# Nanobody design against a Flavobacterium TfoX/Sxy family protein

The starting design is a 119-residue nanobody (VHH) resting against a mostly helical face of a TfoX/Sxy family protein from Flavobacterium. All structures and effects on binding are model predictions, not measurements.

Starting nanobody: QVQLQESGGGLVQAGGSLRLSCAASGSISSIFATGWYRQAPGKLRELVAAINVYGNTNYADSVKGRFTISRDNAKNTVYLQMNSLKAEDTAVYYCNANRLSGLRLTKYWGQGTQVTVSS

Target: MAYNESVMDRLREAFLDVGTEFSEKKMFGGVCVMVDDKMCICTKTEKDSGHDRLLCRISDQDYERELENPEVTPMGHGKSVMRNFVYVDETGFKTKNQLERWVKMCLEYNPLAKKSKT

This is the structural model for those sequences.
Amino acid sequence: MAYNESVMDRLREAFLDVGTEFSEKKMFGGVCVMVDDKMCICTKTEKDSGHDRLLCRISDQDYERELENPEVTPMGHGKSVMRNFVYVDETGFKTKNQLERWVKMCLEYNPLAKKSKT
Amino acid sequence: QVQLQESGGGLVQAGGSLRLSCAASGSISSIFATGWYRQAPGKLRELVAAINVYGNTNYADSVKGRFTISRDNAKNTVYLQMNSLKAEDTAVYYCNANRLSGLRLTKYWGQGTQVTVSS
Repeated sequence: MAYNESVMDRLREAFLDVGTEFSEKKMFGGVCVMVDDKMCICTKTEKDSGHDRLLCRISDQDYERELENPEVTPMGHGKSVMRNFVYVDETGFKTKNQLERWVKMCLEYNPLAKKSKT
Repeated sequence: QVQLQESGGGLVQAGGSLRLSCAASGSISSIFATGWYRQAPGKLRELVAAINVYGNTNYADSVKGRFTISRDNAKNTVYLQMNSLKAEDTAVYYCNANRLSGLRLTKYWGQGTQVTVSS
């Protein structure tokens, strides 16, 4: 299983409150919420651990600040990272308020994000 | 509750320049991003440039290096400086503002200003 449906339901509920059009797309081994045809936020279940994670696309300022948080890791591996993309461990979005904070940061970045060609 | 007024459009020869302005009024304190979109006849509306409250910017590949978005916070105005204009830049240009209140995202649009580039 690539993602936890319960986490995705929490994302759906949050995006209904947002009030703009969004869609869902299977990407990055999970499910992503798309806003303006750009990846906004995704969830996936790590194959080895079974832990749920968010993949968040956030501003330069939020990225630099949030990487100091032990629940947050950069996306990418080896010699390069994907700037503005972070994974959030499930302890970082356990409550409604925590999830909504991540959703808000992703919404604030989305107008600046480039469209994916995928 | 937010009004956007575009100005600065017009007819210009290829290779020329124009500066678009977008003045915002009303309940503007929670606007977090402002940008320019354009739509040519028979085409989908596309992002041209966006700027956030921190000054971070994004440009469409087709305009990168020719267009510059900037912000004057004192006047609540966002500008699009368009240099080295090409016929392909002919479109109606729309100002867009994005406002967040809690999680509620509201998008505001101006009426549009025509840019026509003659060869």

Numbering is sequential along each chain, not an antibody scheme. CDR1 lies against the target's L107, E108 and P111, and CDR2 meets its Q61 and L112. CDR3 spans target residues A14 to T20 and E100 to E108. Mutations always refer to the nanobody, and each is made on the parent sequence, the best design so far.

## 1. Y54S

Y54 in CDR2 rests against target Q61. With serine there, the design is much less likely to bind, by the model. No reliable pose emerges, perhaps because serine is too short to replace the ring's contact.

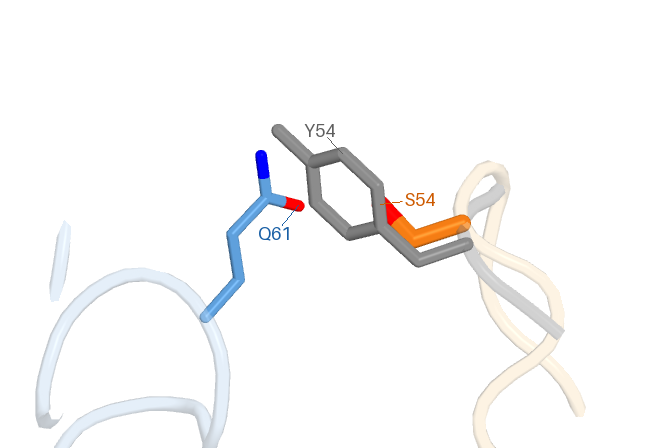
Y54S beside target Q61, with the old side chain gray, the new one orange and target residues blue. These views use one predicted model apiece and draw its polar contacts as dashes; only those that persist from model to model count as bonds in the text.

## 2. R104K, L105M

In CDR3, R104 grazes target residues D17 to G19, while L105 contacts V18 and T20 and makes a backbone hydrogen bond with V18. The pair is predicted to weaken binding. M105 keeps that bond but turns toward target L107 and P111, and K104 stays peripheral. Neither mutation can be blamed separately.

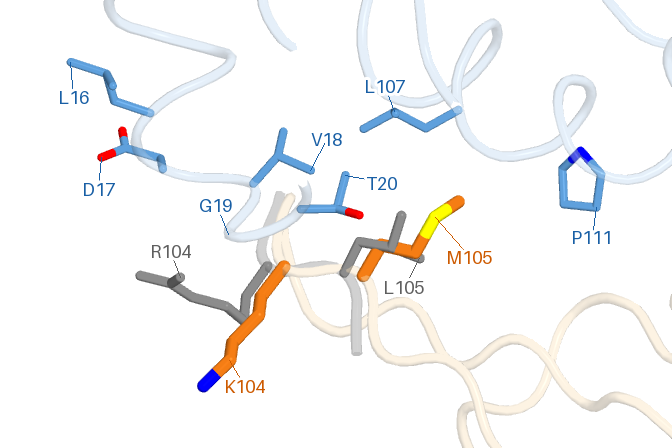
L105M and R104K near target D17, V18, T20, L107 and P111.

## 3. N52D

N52 in CDR2 sits against target L112. The aspartate design is a much better predicted binder and becomes the parent sequence. D52 still touches L112, while the nanobody's N58 gains a hydrogen bond to target K114 and its L103 reaches V18. The mutation adds negative charge with little change in shape, but D52's own contacts do not explain the gain.

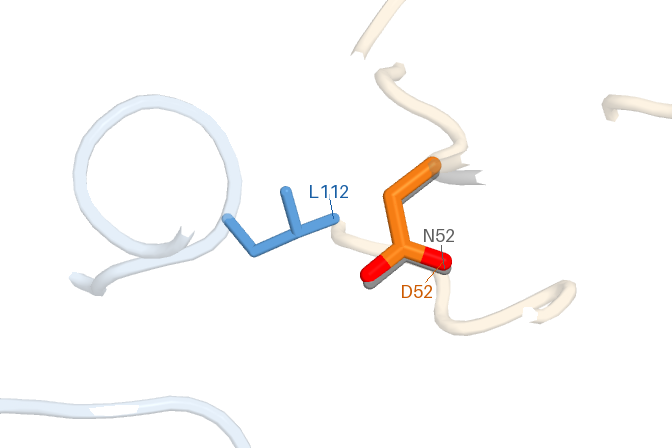
N52D beside target L112.

## 4. V53K, L103F

V53 in CDR2 has no consistent contact, and L103 in CDR3 lies on target A14, V18, E100 and V103. This design is expected to be a stronger binder, so both mutations carry forward. K53 forms a salt bridge with target E108, despite the like charge of K104 nearby. F103 extends to target D17, and the nanobody's Y54 gains a hydrogen bond to D62. Either charge pairing or broader ring contact could be responsible.

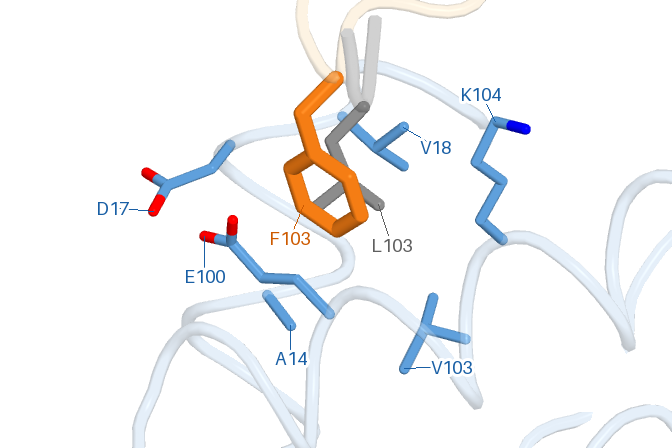
L103F among target A14, D17, V18, E100, V103 and K104.

## 5. F32W, D52Q

F32 in CDR1 covers target L107, E108 and P111, and D52 touches L112. Together these mutations are predicted to weaken binding sharply. The model finds no dependable pose. Both side chains grow and one charge disappears, so crowding and lost charge are both plausible causes.

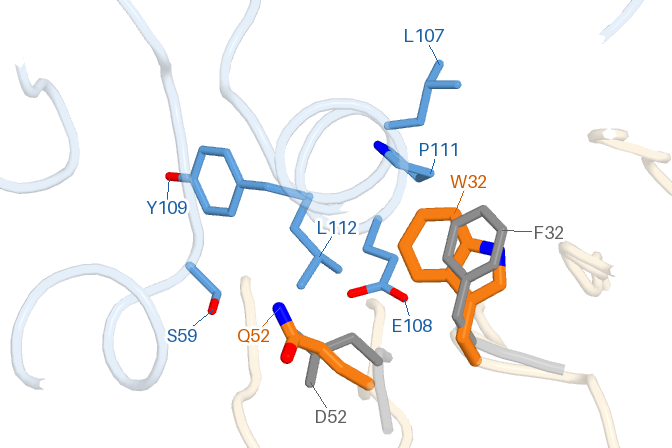
F32W and D52Q near target L107, E108, P111 and L112.

## 6. F32R, Y54D

This design replaces F32, on target L107, E108 and P111, and Y54, which now contacts S59, Q61 and D62. It is far less likely to bind, by the model. Its placement is uncertain. Two rings give way to charges, and D54 may be repelled by target D62.

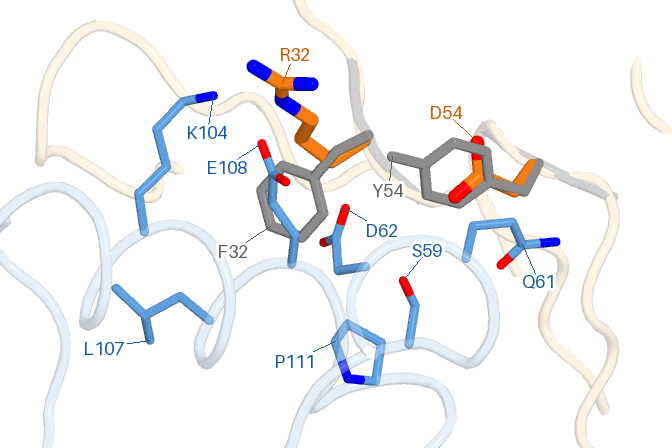
Y54D and F32R laid onto the parent's pose, near target Q61, D62, L107, E108 and P111.

## 7. F32W, N58I

Tryptophan again replaces F32, this time with isoleucine for N58, a CDR2 residue lying on target L112. The result is a much poorer predicted binder. W32 retains all three of phenylalanine's partners and I58 touches target L112 and K114, so the contacts offer little explanation.

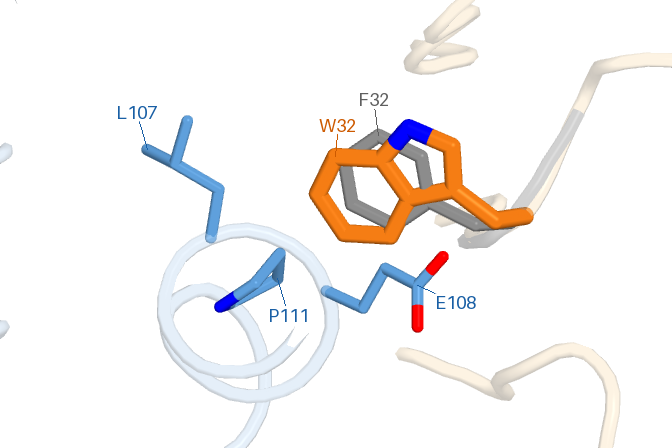
F32W against target L107, E108 and P111.

## 8. N98K, F103D

In CDR3, N98 only brushes target P111, whereas F103 spreads over A14, D17, V18, E100 and V103. A much weaker binder is expected. No pose is trustworthy. Aspartate would remove hydrophobic contact and put negative charge near target D17 and E100, though K98 may also contribute.

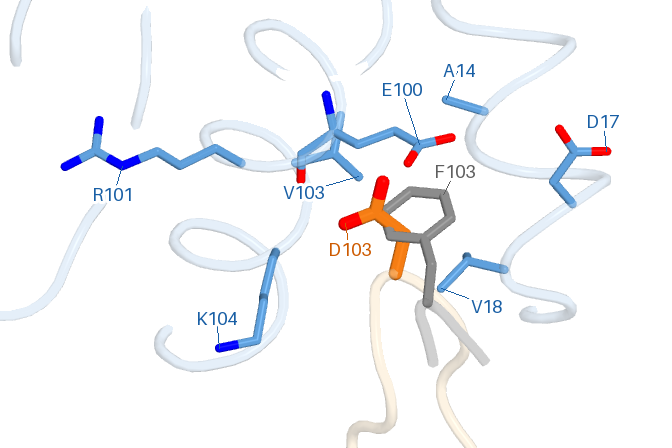
F103D laid onto the parent's pose, among target A14, D17, V18, E100 and V103.

## 9. D52F

D52, next to target L112, becomes phenylalanine. The model rates this design far less likely to bind. It cannot place the nanobody with confidence, suggesting that the site lacks room for a ring or depends on a small polar group.

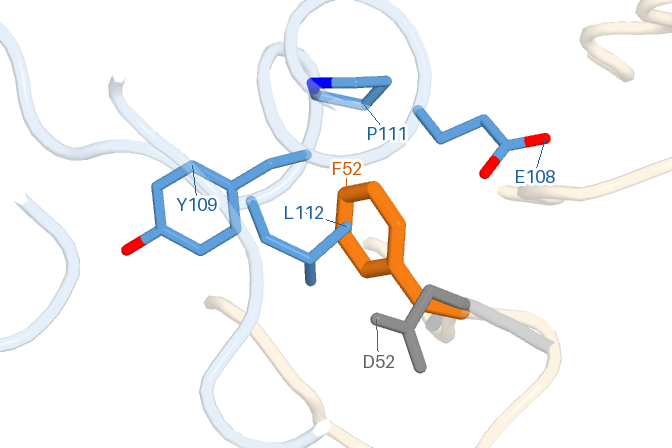
D52F laid onto the parent's pose, near target E108, P111 and L112.

## 10. A33E

A33 in CDR1 sits on target P111. Glutamate here is predicted to weaken binding greatly. No convincing pose remains, probably because a long, charged side chain fits poorly against the nonpolar proline ring.

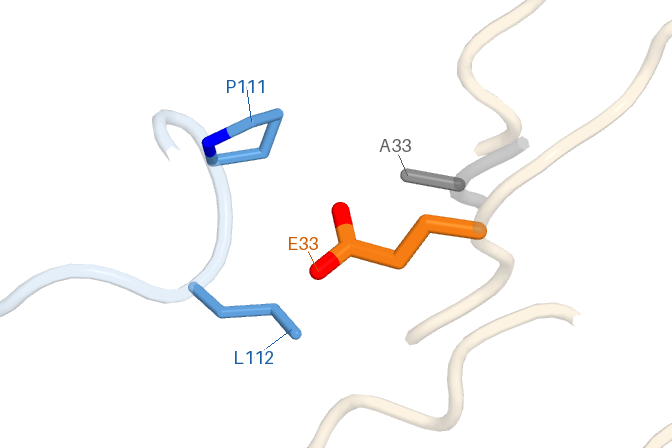
A33E beside target P111 and L112.

## 11. A33V, T34I, N98Q, L100W

A33 contacts target P111, T34 has no steady partner, N98 skims P111, and L100 in CDR3 lies on K104 and L107. The combination is a better predicted binder, and all four mutations enter the parent sequence.

W100 adds contacts with target V18 and E108, including a hydrogen bond to E108. V33, I34 and Q98 behave much like their predecessors, while the nanobody's F32 now touches only E108. Tryptophan's wider reach is a plausible cause, but this design does not isolate it.

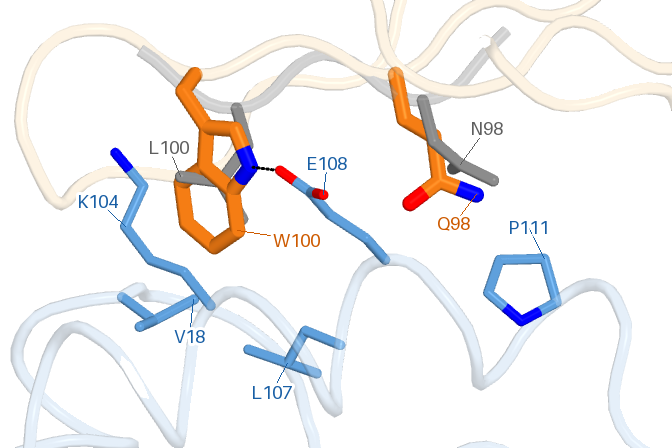
L100W and N98Q near target V18, K104, L107, E108 and P111.

## 12. W100F, K107Q

W100 spans target V18, K104, L107 and E108, while the nanobody's K107 now has no stable contact. Predicted binding is about the same, and the parent sequence stays. F100 touches the same four residues without the hydrogen bond, and Q107 finds no partner, which may explain the lack of change.

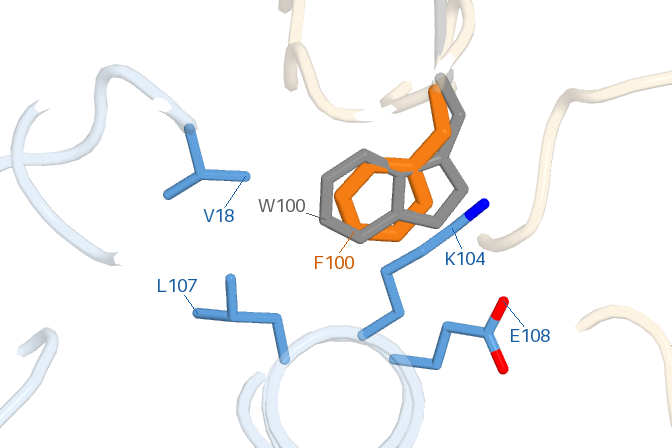
W100F among target V18, K104, L107 and E108.

## 13. F32N, L105F

F32 touches target E108, and L105 meets V18 through both side chain and backbone. This design is expected to be a far weaker binder. N32 hydrogen-bonds to E108, and F105 keeps the backbone bond but moves its side chain to target L107. The new polar bond apparently cannot offset the altered packing, though either mutation could be responsible.

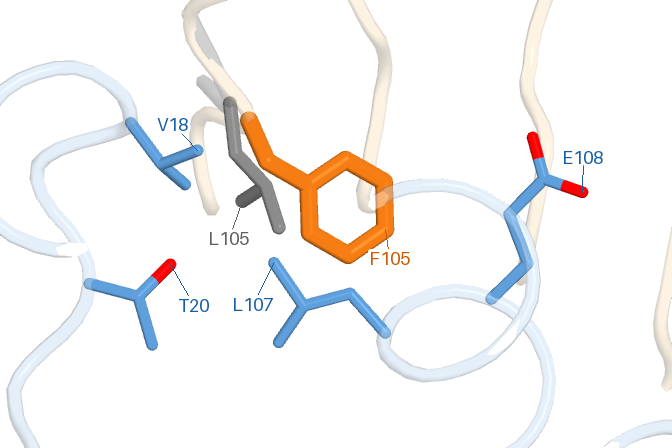
L105F near target V18, T20, L107 and E108.

## 14. W100F

Here phenylalanine alone replaces W100, which hydrogen-bonds to target E108. The design is about as likely to bind as the parent sequence, by the model, and is not carried forward. F100 again covers target V18, K104, L107 and E108, suggesting that ring contact matters more than the hydrogen bond.

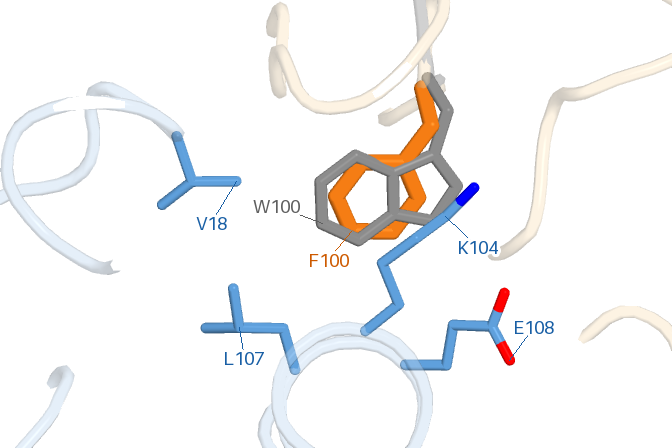
W100F against target V18, K104, L107 and E108.

## 15. D52I

Isoleucine takes the place of D52 beside target L112. It makes a much poorer predicted binder. I52 still touches L112, so the contacts do not account for the drop. Since asparagine, phenylalanine and isoleucine all trail aspartate, both negative charge and compact shape may matter.

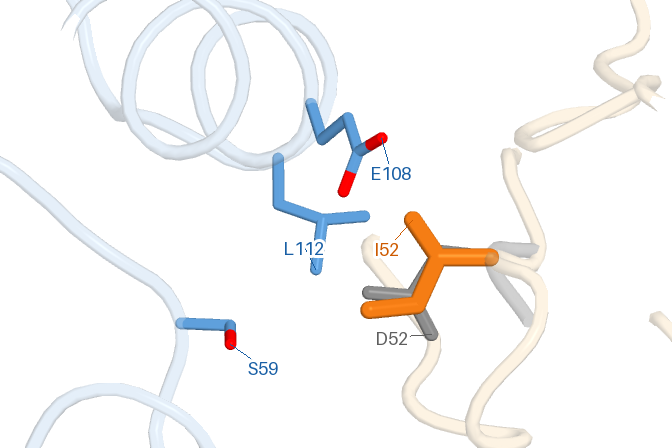
D52I near target S59, E108 and L112.

## 16. W100S

Serine replaces the W100 ring that bridges target V18, K104, L107 and E108. This mutation is predicted to weaken binding severely. S100 makes only a hydrogen bond to target K104, the pose shifts, and the nanobody's K53 and Y54 lose their bonds to E108 and D62. A large hydrophobic side chain here seems to steady the whole interface.

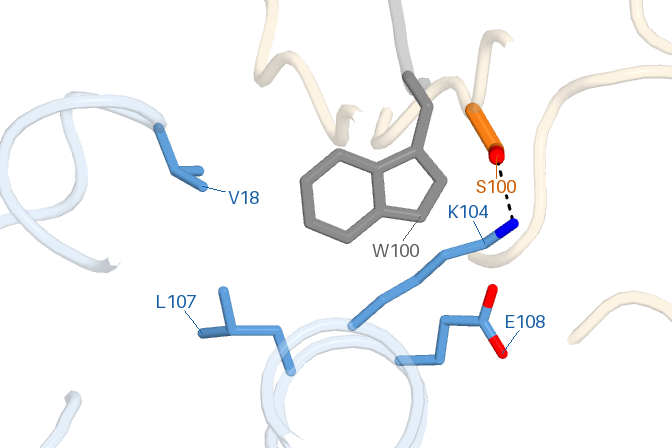
W100S near target V18, K104, L107 and E108.

## 17. V33R, T57Y, W100Y, F103I

V33 rests on target P111, T57 in CDR2 grazes L112, and W100 and F103 cover the surface around V18 and K104. By the model, the design is much less likely to bind. It docks differently, with R33 forming salt bridges to target E13 and D17, and Y100 and I103 lying near E24. As with glutamate, a long charged residue at 33 may not fit against P111, but four simultaneous changes leave the cause open.

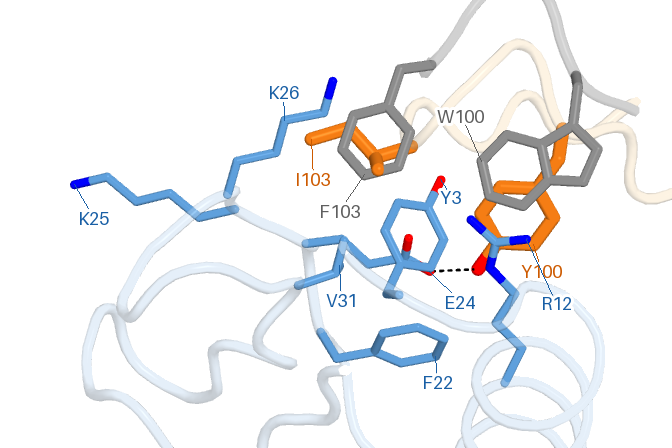
F103I and W100Y near target R12, E24, K25, K26 and V31, with the parent laid onto this design's pose.

## 18. K53P, R104L

K53 pairs with target E108, and R104 lightly touches D17 and V18. The design is expected to be a weaker binder. L104 remains marginal, P53 loses the salt bridge, and neighboring Y54 loses target S59 and D62. Proline may distort CDR2 as well as removing the charge, although its effect is not isolated.

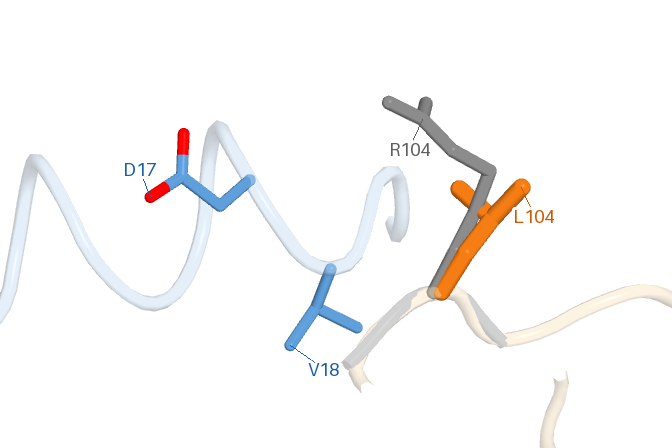
R104L beside target D17 and V18.

## What the predictions favor

Design 11 is the best overall, a much better predicted binder than the start, with a confidently modelled interface. It carries A33V, T34I, N52D, V53K, N98Q, L100W and L103F.

Final nanobody: QVQLQESGGGLVQAGGSLRLSCAASGSISSIFVIGWYRQAPGKLRELVAAIDKYGNTNYADSVKGRFTISRDNAKNTVYLQMNSLKAEDTAVYYCNAQRWSGFRLTKYWGQGTQVTVSS

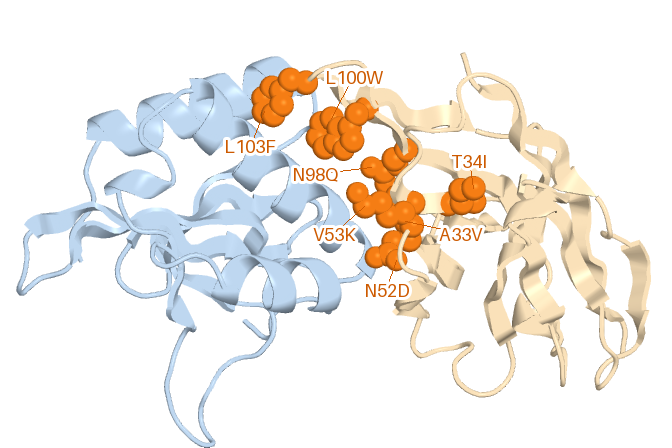
The final complex, with the target pale blue, the nanobody pale orange and side chains that differ from the start as orange spheres.

In CDR3, the predictions favor tryptophan or phenylalanine at 100, across target V18, K104, L107 and E108. They also favor a hydrophobic residue at 103, over target A14, V18 and V103, and retaining L105 beside V18.

In CDR2, aspartate at 52, beside target L112, brings the clearest single predicted gain. Y54 suits target S59, Q61 and D62. K53 offers a salt bridge to target E108, though its benefit is never tested alone. In CDR1, the model favors alanine or valine at 33, against target P111, and keeping F32, although that position is only changed alongside others.

The predictions argue against hydrophobic replacements at 52, serine at 54 or 100, long charged residues at 33 and, less certainly, an acid at 103.